A minibinder against the flavodoxin WrbA

The surface covered by the binder lay mainly along a helix near the C-terminus of the target, the multimeric flavodoxin WrbA from Bacillales. Alanine, glycine and valine gave the middle of this helix a low, nonpolar face, bordered by larger and often charged side chains. A neighbouring strand and a helix near the N-terminus extended the site. The binder was a helical miniprotein of 64 residues. All structures and binding outcomes described here came from computation, and none was measured.

Target sequence: MKITVVSGSTRENSNSEWLANRLIEGHEVDWLKLREYKIHPIVDQRHTPGGFTLVDDDYDTLIKQVVNSDLIVFATPLYWYGMSGLMKNFIDRWSQSLRDTTFDFRQAMEGKRCFLLIVGGNQVHLKALPLVQQFQLIFEFMKIDFKGYLIGQGSKPGEVKLDHRGLAELGVWREKFQLWADEN

Starting binder sequence: DDEDDREFDEAERIAREMFRKRGVDPDDIEGWTEEDIEDFVEEVLEEFRERREFDEDFDDDDER

Predicted structure:
Amino acid sequence: MKITVVSGSTRENSNSEWLANRLIEGHEVDWLKLREYKIHPIVDQRHTPGGFTLVDDDYDTLIKQVVNSDLIVFATPLYWYGMSGLMKNFIDRWSQSLRDTTFDFRQAMEGKRCFLLIVGGNQVHLKALPLVQQFQLIFEFMKIDFKGYLIGQGSKPGEVKLDHRGLAELGVWREKFQLWADEN
Amino acid sequence: DDEDDREFDEAERIAREMFRKRGVDPDDIEGWTEEDIEDFVEEVLEEFRERREFDEDFDDDDER
């Protein structure tokens, strides 16, 4: 089972990336740390004659890597009750991929297994639920197989290691990931 | 970079142990609702607290 972690973290040594790294330990993993790439915001050309124009950035390379994985983990900090701007820019470009004639993005993502990982500060287990619902709607629209989500609590670097509730739940998801890997 | 997991987290370990002991059918695990996961996690946290209380009492006795 090949996993791609799409990280919307804006900094090194983030709690979300630490927790994600623990979750995927022992699997074949490609990391896509969005902060390391150039992804321009979407320009809505869905109804423009001729369709979307070419954008000279890293998006096309990254989205093709994402669709070729067996399972995608979306890892993001909770910023203003939503996903990070880096993650949002990446996902907004999916509108371009849906119109791309060089490959069938919808077919590539339909039934694709996806997992959501969110880390935030105080009361994150309540405050992250709107973001979980946003991803649920995105995944339902794409007919993605939404396997589940994990919410960790941590503000300062390293604080997520002290979130015993989140780490207990992490243990459950690590076992589930192993069972999915063994199905192959 | 020093974020490696050299530090032991007993809550995660207990969760994995308890999960494996259930011997759960993969199809049943796929059917776990959010409530099922939450209930299981609460059982893990109860076991975690009990083990910490036992270890603390034993350590205190050793100083006598």
């Amino acid at each position: 089972m090949k996993i791609t972690v799409v990280s919307g973290s804006t900094r090194e040594n983030s709690n979300s990336e630490w927790l994600a790294n623990r979750l995927i330990e022992g699997h074949e993993v490609d990391w896509l740390k969005l902060r390391e790439y150039k992804i321009h915001p979407i320009v809505d050309q869905r109804h423009t004659p001729g369709g979307f124009t070419l954008v000279d950035d890293d998006y096309d390379t990254l989205i093709k890597q994402v669709v070729n994985s067996d399972l995608i983990v979306f890892a993001t900090p909770l910023y203003w009750y939503g996903m990070s701007g880096l993650m949002k820019n990446f996902i907004d470009r999916w509108s371009q991929s849906l119109r791309d004639t060089t490959f069938d993005f919808r077919q590539a993502m339909e039934g694709k297994r996806c997992f959501l990982l969110i880390v935030g500060g105080n009361q994150v287990h309540l405050k992250a639920l709107p973001l979980v619902q946003q991803f649920q709607l995105i995944f339902e629209f794409m007919k993605i197989d939404f396997k589940g989500y994990l919410i960790g609590q941590g503000s300062k670097p390293g604080e997520v290691k002290l979130d015993h509730r989140g780490l207990a739940e992490l243990g459950v998801w690590r076992e589930k990931f192993q069972l999915w890997a063994d199905e192959n | 970079d020093d974020e490696d997991d050299r530090e032991f987290d007993e809550a995660e370990r207990i969760a994995r142990e308890m999960f494996r002991k259930r011997g759960v059918d993969p199809d049943d695990i796929e059917g776990w609702t959010e409530e099922d996961i939450e209930d299981f996690v609460e059982e893990v946290l109860e076991e975690f607290r009990e083990r910490r209380e036992f270890d603390e009492d034993f350590d205190d006795d050793d100083e006598r």

In the starting model, the binder's first helix ran along the target from His164 to Leu179, and its second helix sat by target Lys176 and Leu179. Its third helix laid nonpolar side chains over the target between His164 and Trp173, and also reached target Tyr149 on the strand. Each variant was made from the running best, initially this starting design, and compared with it.

1. The first variant changed alanine 11 to methionine in the binder's first helix. It was predicted to bind the target more tightly than the running best. Ala11 had touched only target His164, whereas Met11 also reached Leu167 and Ala168. The long, flexible side chain probably covered nonpolar surface that a methyl group could not reach. Elsewhere, binder Glu7 gained a hydrogen bond to target His164, and binder Phe8 and Pro26 met target Leu170 and Leu179, respectively. Binder Glu12 lost its salt bridge to target Arg22, while binder Ala15 and Arg16 drew away from target Ala168 and Gly171. Met11 was carried forward.

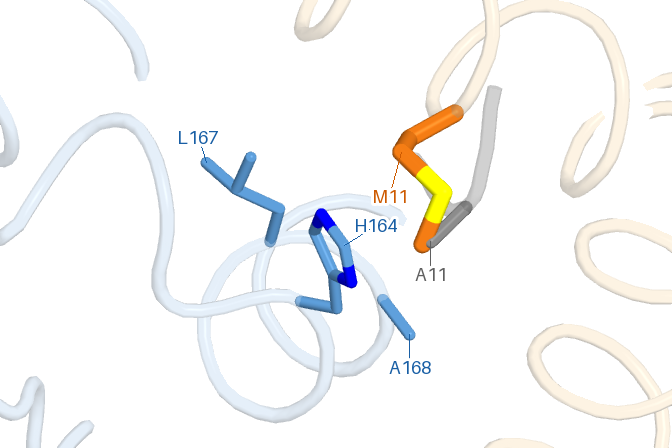
Alanine 11 to methionine, with the old side chain in gray, the new one in orange, and target His164, Leu167 and Ala168 in blue. The close-ups each come from a single predicted structure, whose polar contacts are dashed; the text goes by what most predictions agree on, which may be fewer bonds.

2. Alanine 15 to valine and phenylalanine 19 to leucine were made together in the first helix. Swapped into the running best, they severely impaired predicted binding. Ala15 had only grazed target Gly171, while Phe19 had rested on target Val172 and Glu175. The variant could not be placed reliably on the target, so its contacts were unknown. Leucine might have lacked the reach of the ring, or valine might have crowded the helices, but this variant could not separate the possibilities. The pair was discarded.

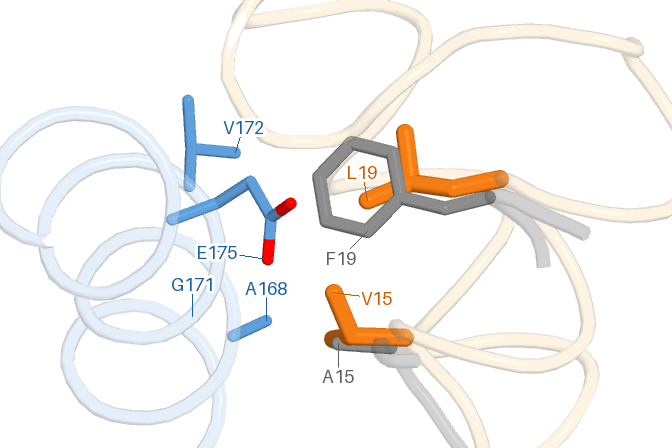
Phenylalanine 19 to leucine and alanine 15 to valine, laid onto the earlier design's pose beside target Ala168, Gly171, Val172 and Glu175.

3. Mutation of leucine 45 to phenylalanine, in the third helix, yielded a binder expected to grip the target far less firmly than the running best. Leu45 had fitted against target His164, Arg165 and Ala168, and no dependable binding arrangement emerged with Phe45. Both side chains are hydrophobic, so the likely difficulty was shape: a broad, rigid ring may not have suited the space occupied by a branched aliphatic group. Leu45 was retained.

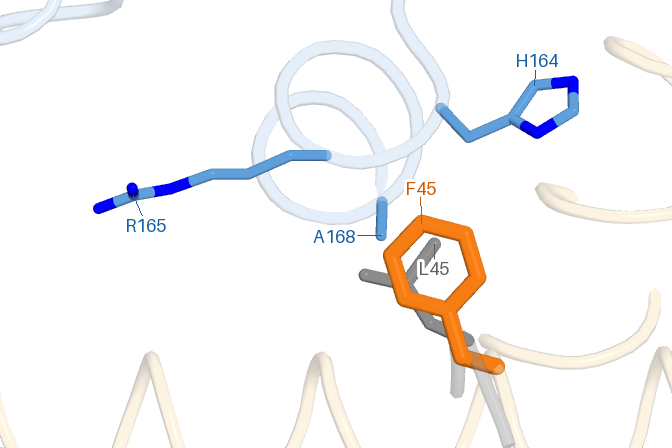
Leucine 45 to phenylalanine, with target His164, Arg165 and Ala168.

4. Valine 44 to alanine altered the adjacent position in the third helix. The computed result was much weaker binding to the target. Val44 had lain against target Ala168, and with Ala44 the binder's position became uncertain. A target alanine projects very little, so its partner must supply the bulk needed for contact. Trimming the valine plausibly left a gap there, or loosened the binder's own helical packing. Val44 stayed.

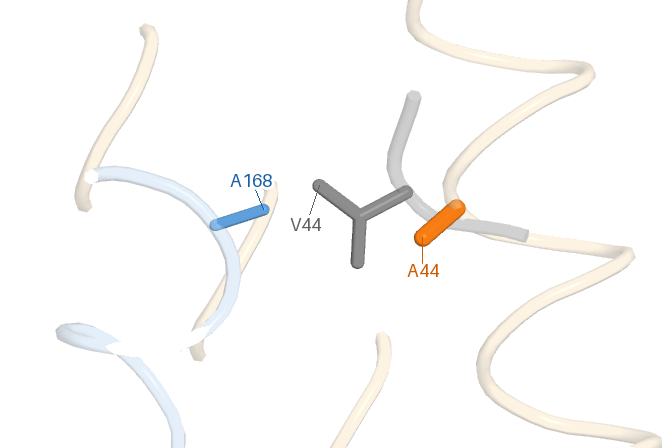
Valine 44 to alanine, superimposed on the earlier design's pose next to target Ala168.

5. This variant combined the loop mutations aspartate 4 to glutamine, aspartate 5 to tryptophan and tryptophan 32 to leucine. In silico, they lowered affinity sharply. Asp4 had lain against target Lys161 and formed a salt bridge with it, Asp5 had paired with target Arg22, and Trp32 had covered target Val172. No trustworthy model of the new complex was obtained. The loss of negative charges facing basic residues could have contributed, as could the loss of the large ring, and no single mutation could be blamed. None was kept.

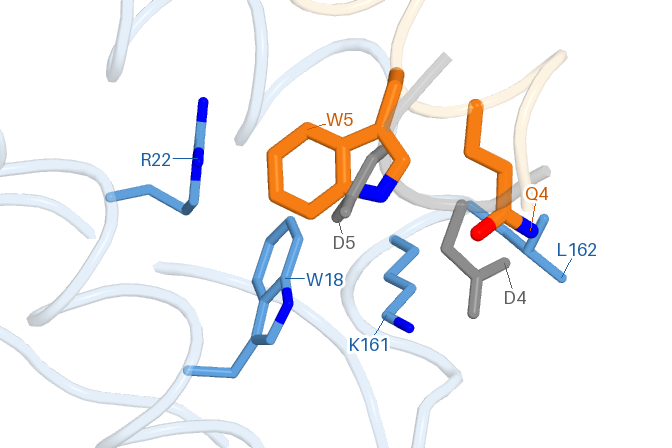
Aspartate 5 to tryptophan and aspartate 4 to glutamine, with target Trp18, Arg22, Lys161 and Leu162.

6. Alanine 15 to valine, glutamate 30 to alanine and arginine 52 to lysine placed a mutation in each binder helix. The complex with this variant was predicted to be tighter than that with the running best. Val15 settled onto target Gly171, which Ala15 had scarcely reached; glycine leaves room that a partner's side chain can fill. Ala30 kept the backbone hydrogen bond to target Lys176 but gave up the glutamate's salt bridge to target Lys147 and its hydrogen bond and packing with target Trp180. Neither Arg52 nor Lys52 made lasting contact with the target. Binder Ile29 and Ile37 also lost their packing against target Lys176 and Glu169, respectively. Better filling over the glycine was a plausible but unproven source of the gain. The tolerance of Val15 here also made Leu19 the likelier cause of the loss in variant 2. All three mutations were carried forward.

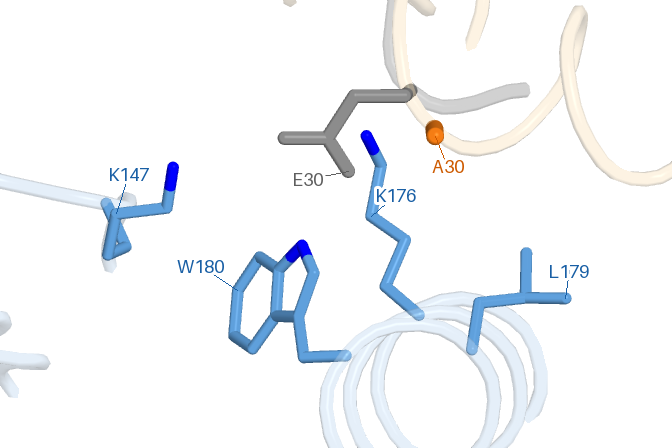
Glutamate 30 to alanine, with target Lys147, Lys176, Leu179 and Trp180.

7. Introduced into the second helix of the running best, isoleucine 29 to leucine boosted modelled binding. Ile29 had touched target Glu175 and Leu179 and made a backbone hydrogen bond to target Lys176. Leu29 preserved these interactions and also packed against that lysine. Because the two side chains are isomers, the gain probably reflected geometry. Leucine branches farther from the backbone, which may have suited both the binder's helix and the aliphatic stem of the target lysine. Leu29 joined the running best.

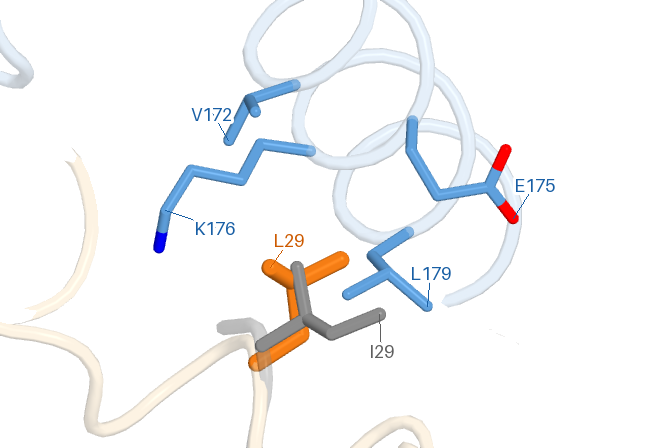
Isoleucine 29 to leucine, with target Val172, Glu175, Lys176 and Leu179.

8. Glutamate 7 to glutamine, in the first helix, gave a binder predicted to hold the target far less firmly than the running best. Gln7 kept the hydrogen bond to target His164 but lost the glutamate's contact with target Leu162. The salt bridges from binder Asp4 and Asp5 to target Lys161 and Arg22 also disappeared, as did the contact of binder Phe8 with target Arg174. Glutamine is close to glutamate in size but neutral, which suggested that the negative charge helped to seat the binder's N-terminal end among the target's basic residues. Glu7 was retained.

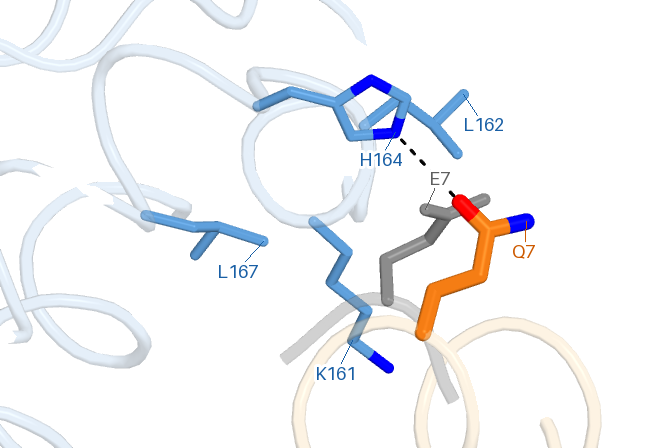
Glutamate 7 to glutamine, with target Lys161, Leu162, His164 and Leu167.

9. Glutamate 7 to aspartate in the first helix was combined with glutamate 42 to aspartate and arginine 51 to glutamate in the third. Computed binding was essentially unaltered. Asp7 no longer touched target Leu162, but kept the hydrogen bond to target His164 and also packed against it. Asp42 formed a salt bridge to target Arg165 where Glu42 had made no persistent contact, and binder Val41 met the same arginine. Binder position 51 stayed clear of the target. The new ion pair brought no evident net benefit, perhaps because exposed charges are already well solvated. The running best stood.

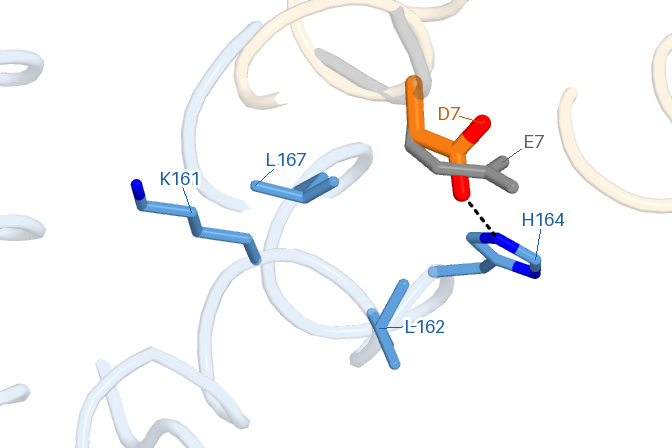
Glutamate 7 to aspartate, with target Lys161, Leu162, His164 and Leu167.

10. Leucine 29 to histidine and isoleucine 37 to tryptophan altered the second and third helices. In silico, affinity fell steeply. Leu29 had nestled among target Glu175, Lys176 and Leu179, and Ile37 against target Val172 and Trp173. The variant had no reliably defined position on the target. Both mutations put rigid rings at aliphatic contacts, histidine adding polarity and tryptophan considerable bulk, and either could have spoiled the fit. Both were dropped.

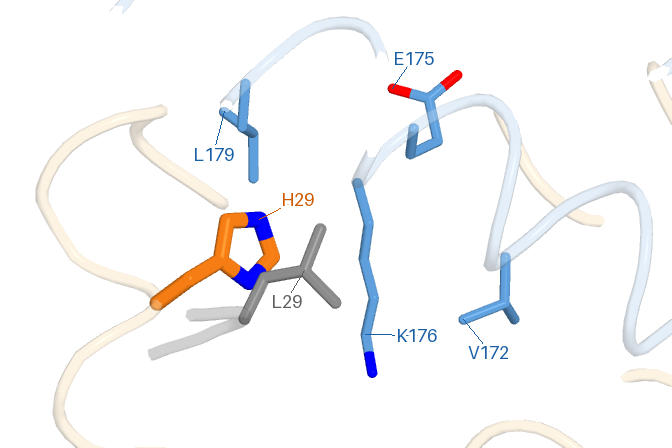
Leucine 29 to histidine, with target Val172, Glu175, Lys176 and Leu179.

11. With valine 15 to phenylalanine in the first helix, the complex was predicted to be about as tight as with the running best. Val15 had covered target Gly171, and Phe15 extended to Val172 and Glu175 as well. Binder Asp5 left target Arg22 and replaced binder Asp4 as the partner of target Lys161, while binder Phe8 lost target Leu170. Like charges also approached each other: binder Glu12 neared target Glu25, and binder Arg16 neared target Arg174. These shifts may have cancelled the benefit of broader packing. Val15 remained.

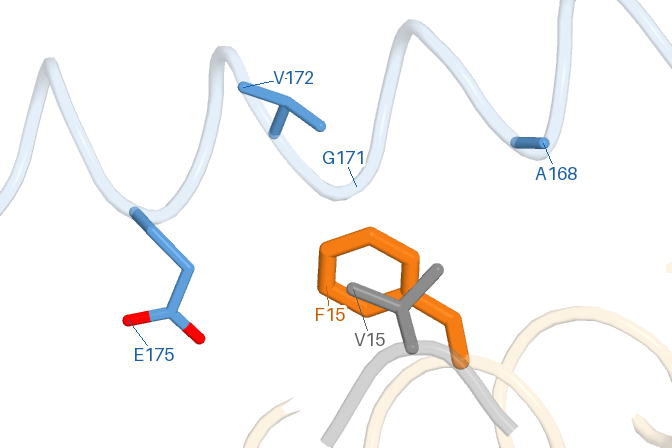
Valine 15 to phenylalanine, with target Ala168, Gly171, Val172 and Glu175.

12. Phenylalanine 19 to methionine in the first helix was paired with proline 26 to lysine in the second. Swapped into the running best, they strengthened predicted binding. Met19 lay on target Val172 and Glu175, as Phe19 had, and Lys26 took over the proline's contact with target Leu179. Binder Glu7 and Leu29 lost touch with target Leu162 and Leu179, respectively. The contacts did not explain the improvement, and neither mutation was tested alone. Both were carried forward.

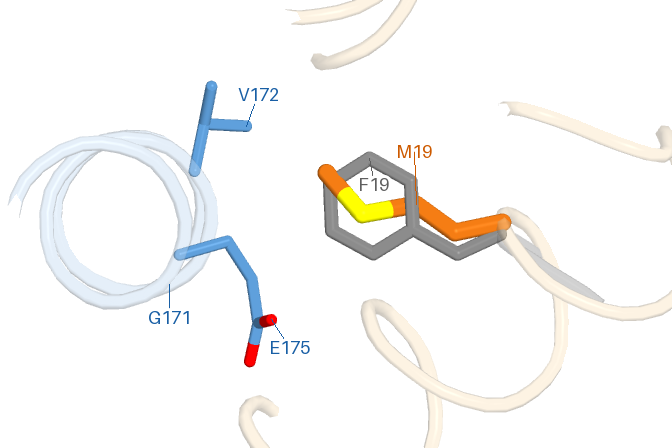
Phenylalanine 19 to methionine, with target Gly171, Val172 and Glu175.

13. This variant combined arginine 16 to lysine in the first helix, tryptophan 32 to methionine in a loop and glutamate 34 to methionine in the third helix. They yielded a binder expected to grip about as firmly as the running best. Lys16 rested on target Glu175, which Arg16 had only brushed, and Met32 preserved the tryptophan's contact with target Val172. Met34 kept target Tyr149 and added Trp173, while binder Leu29 regained target Leu179. In this combination, at least, a flexible nonpolar chain appeared able to stand in for the loop's aromatic ring. The mutations were not adopted.

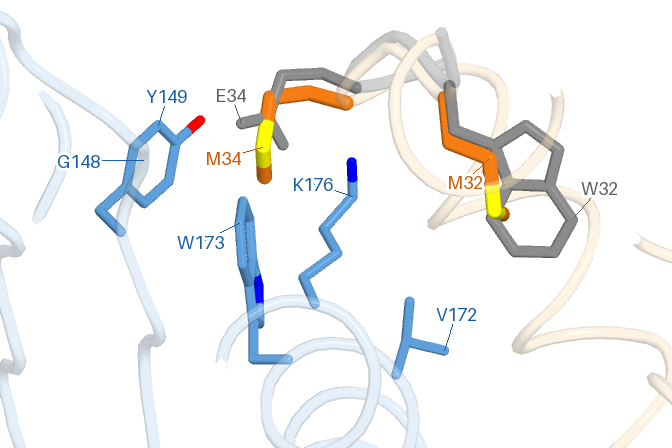
Glutamate 34 to methionine and tryptophan 32 to methionine, with target Gly148, Tyr149, Val172, Trp173 and Lys176.

14. Glutamate 34 to methionine was then made alone. The computation gave roughly unchanged binding. As before, Met34 touched target Tyr149 and Trp173, whereas Glu34 had reached only the tyrosine. Methionine generally pairs well with aromatic rings, but at this margin of the site the added contact may have buried too little surface to matter. Glu34 was retained.

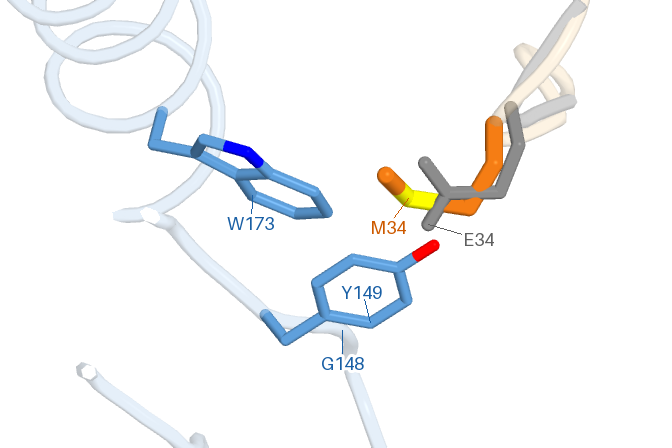
Glutamate 34 to methionine, with target Gly148, Tyr149 and Trp173.

15. Glutamate 7 to aspartate was also made alone. In silico, it left affinity about the same. The shorter side chain maintained the hydrogen bond to target His164 and packed against that residue, while binder Glu34 gained a hydrogen bond to target Tyr149. Together with variants 8 and 9, this suggested that charge mattered more than length at binder position 7. The running best kept Glu7.

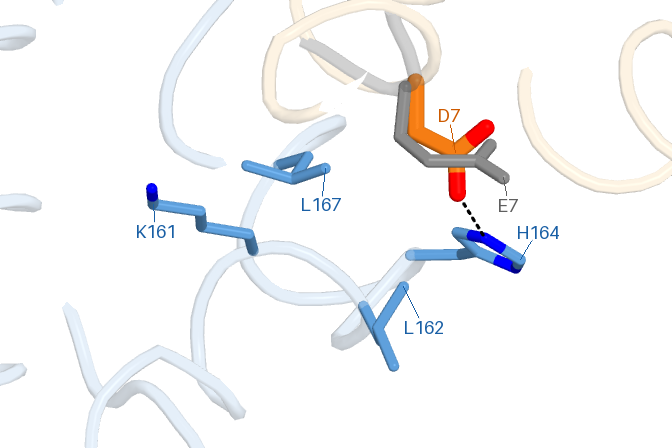
Glutamate 7 to aspartate, beside target Lys161, Leu162, His164 and Leu167.

The best design overall was variant 12, which had a confidently modelled interface and was predicted to bind far more tightly than the starting design. It carried alanine 11 to methionine, alanine 15 to valine, phenylalanine 19 to methionine, proline 26 to lysine, isoleucine 29 to leucine, glutamate 30 to alanine and arginine 52 to lysine.

Final binder sequence: DDEDDREFDEMERIVREMMRKRGVDKDDLAGWTEEDIEDFVEEVLEEFRERKEFDEDFDDDDER

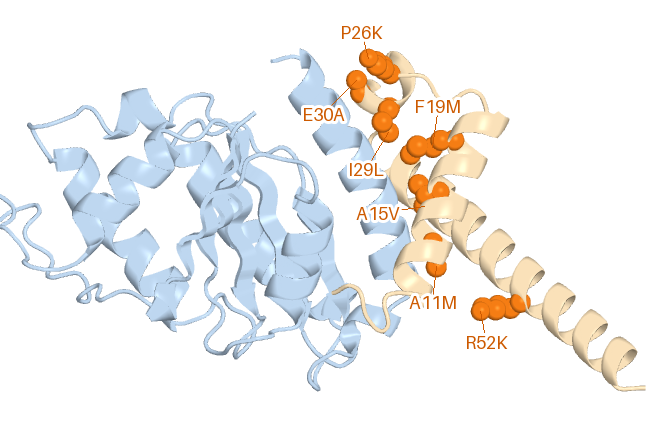
The whole final complex, with the target in pale blue, the binder in pale orange and the side chains that differ from the start as orange spheres.

The predictions favored a closely fitted nonpolar cover over the target helix from His164 to Leu179. The clearest gains came from a long, flexible methionine at binder position 11, spanning target His164, Leu167 and Ala168, and from leucine at position 29, against target Glu175 and Lys176. Valine and phenylalanine served about equally at position 15, over target Gly171. Binder Met19 and Lys26 were favored as a pair. Binder Met19, Trp32, Ile37 and Phe40 surrounded target Val172, while binder Val41, Val44, Leu45 and Phe48 continued the cover over target Ala168 and His164. Binder Phe8 bridged the two target helices, touching Trp18, Arg22, Leu170 and Arg174.

At the rim, the predictions favored an acidic side chain of either length at binder position 7, beside target His164. The final model also paired binder Asp5 and Glu12 with target Arg22 and Arg174, whereas variants with extra contacts from positions 34 or 42 brought no clear gain. The single mutations to avoid were those that neutralized position 7, shrank Val44 or put a ring in place of Leu45. Also disfavored, though tested only in combinations, were leucine at 19, histidine at 29 with tryptophan at 37, and replacement of Asp4 and Asp5 together with leucine at 32.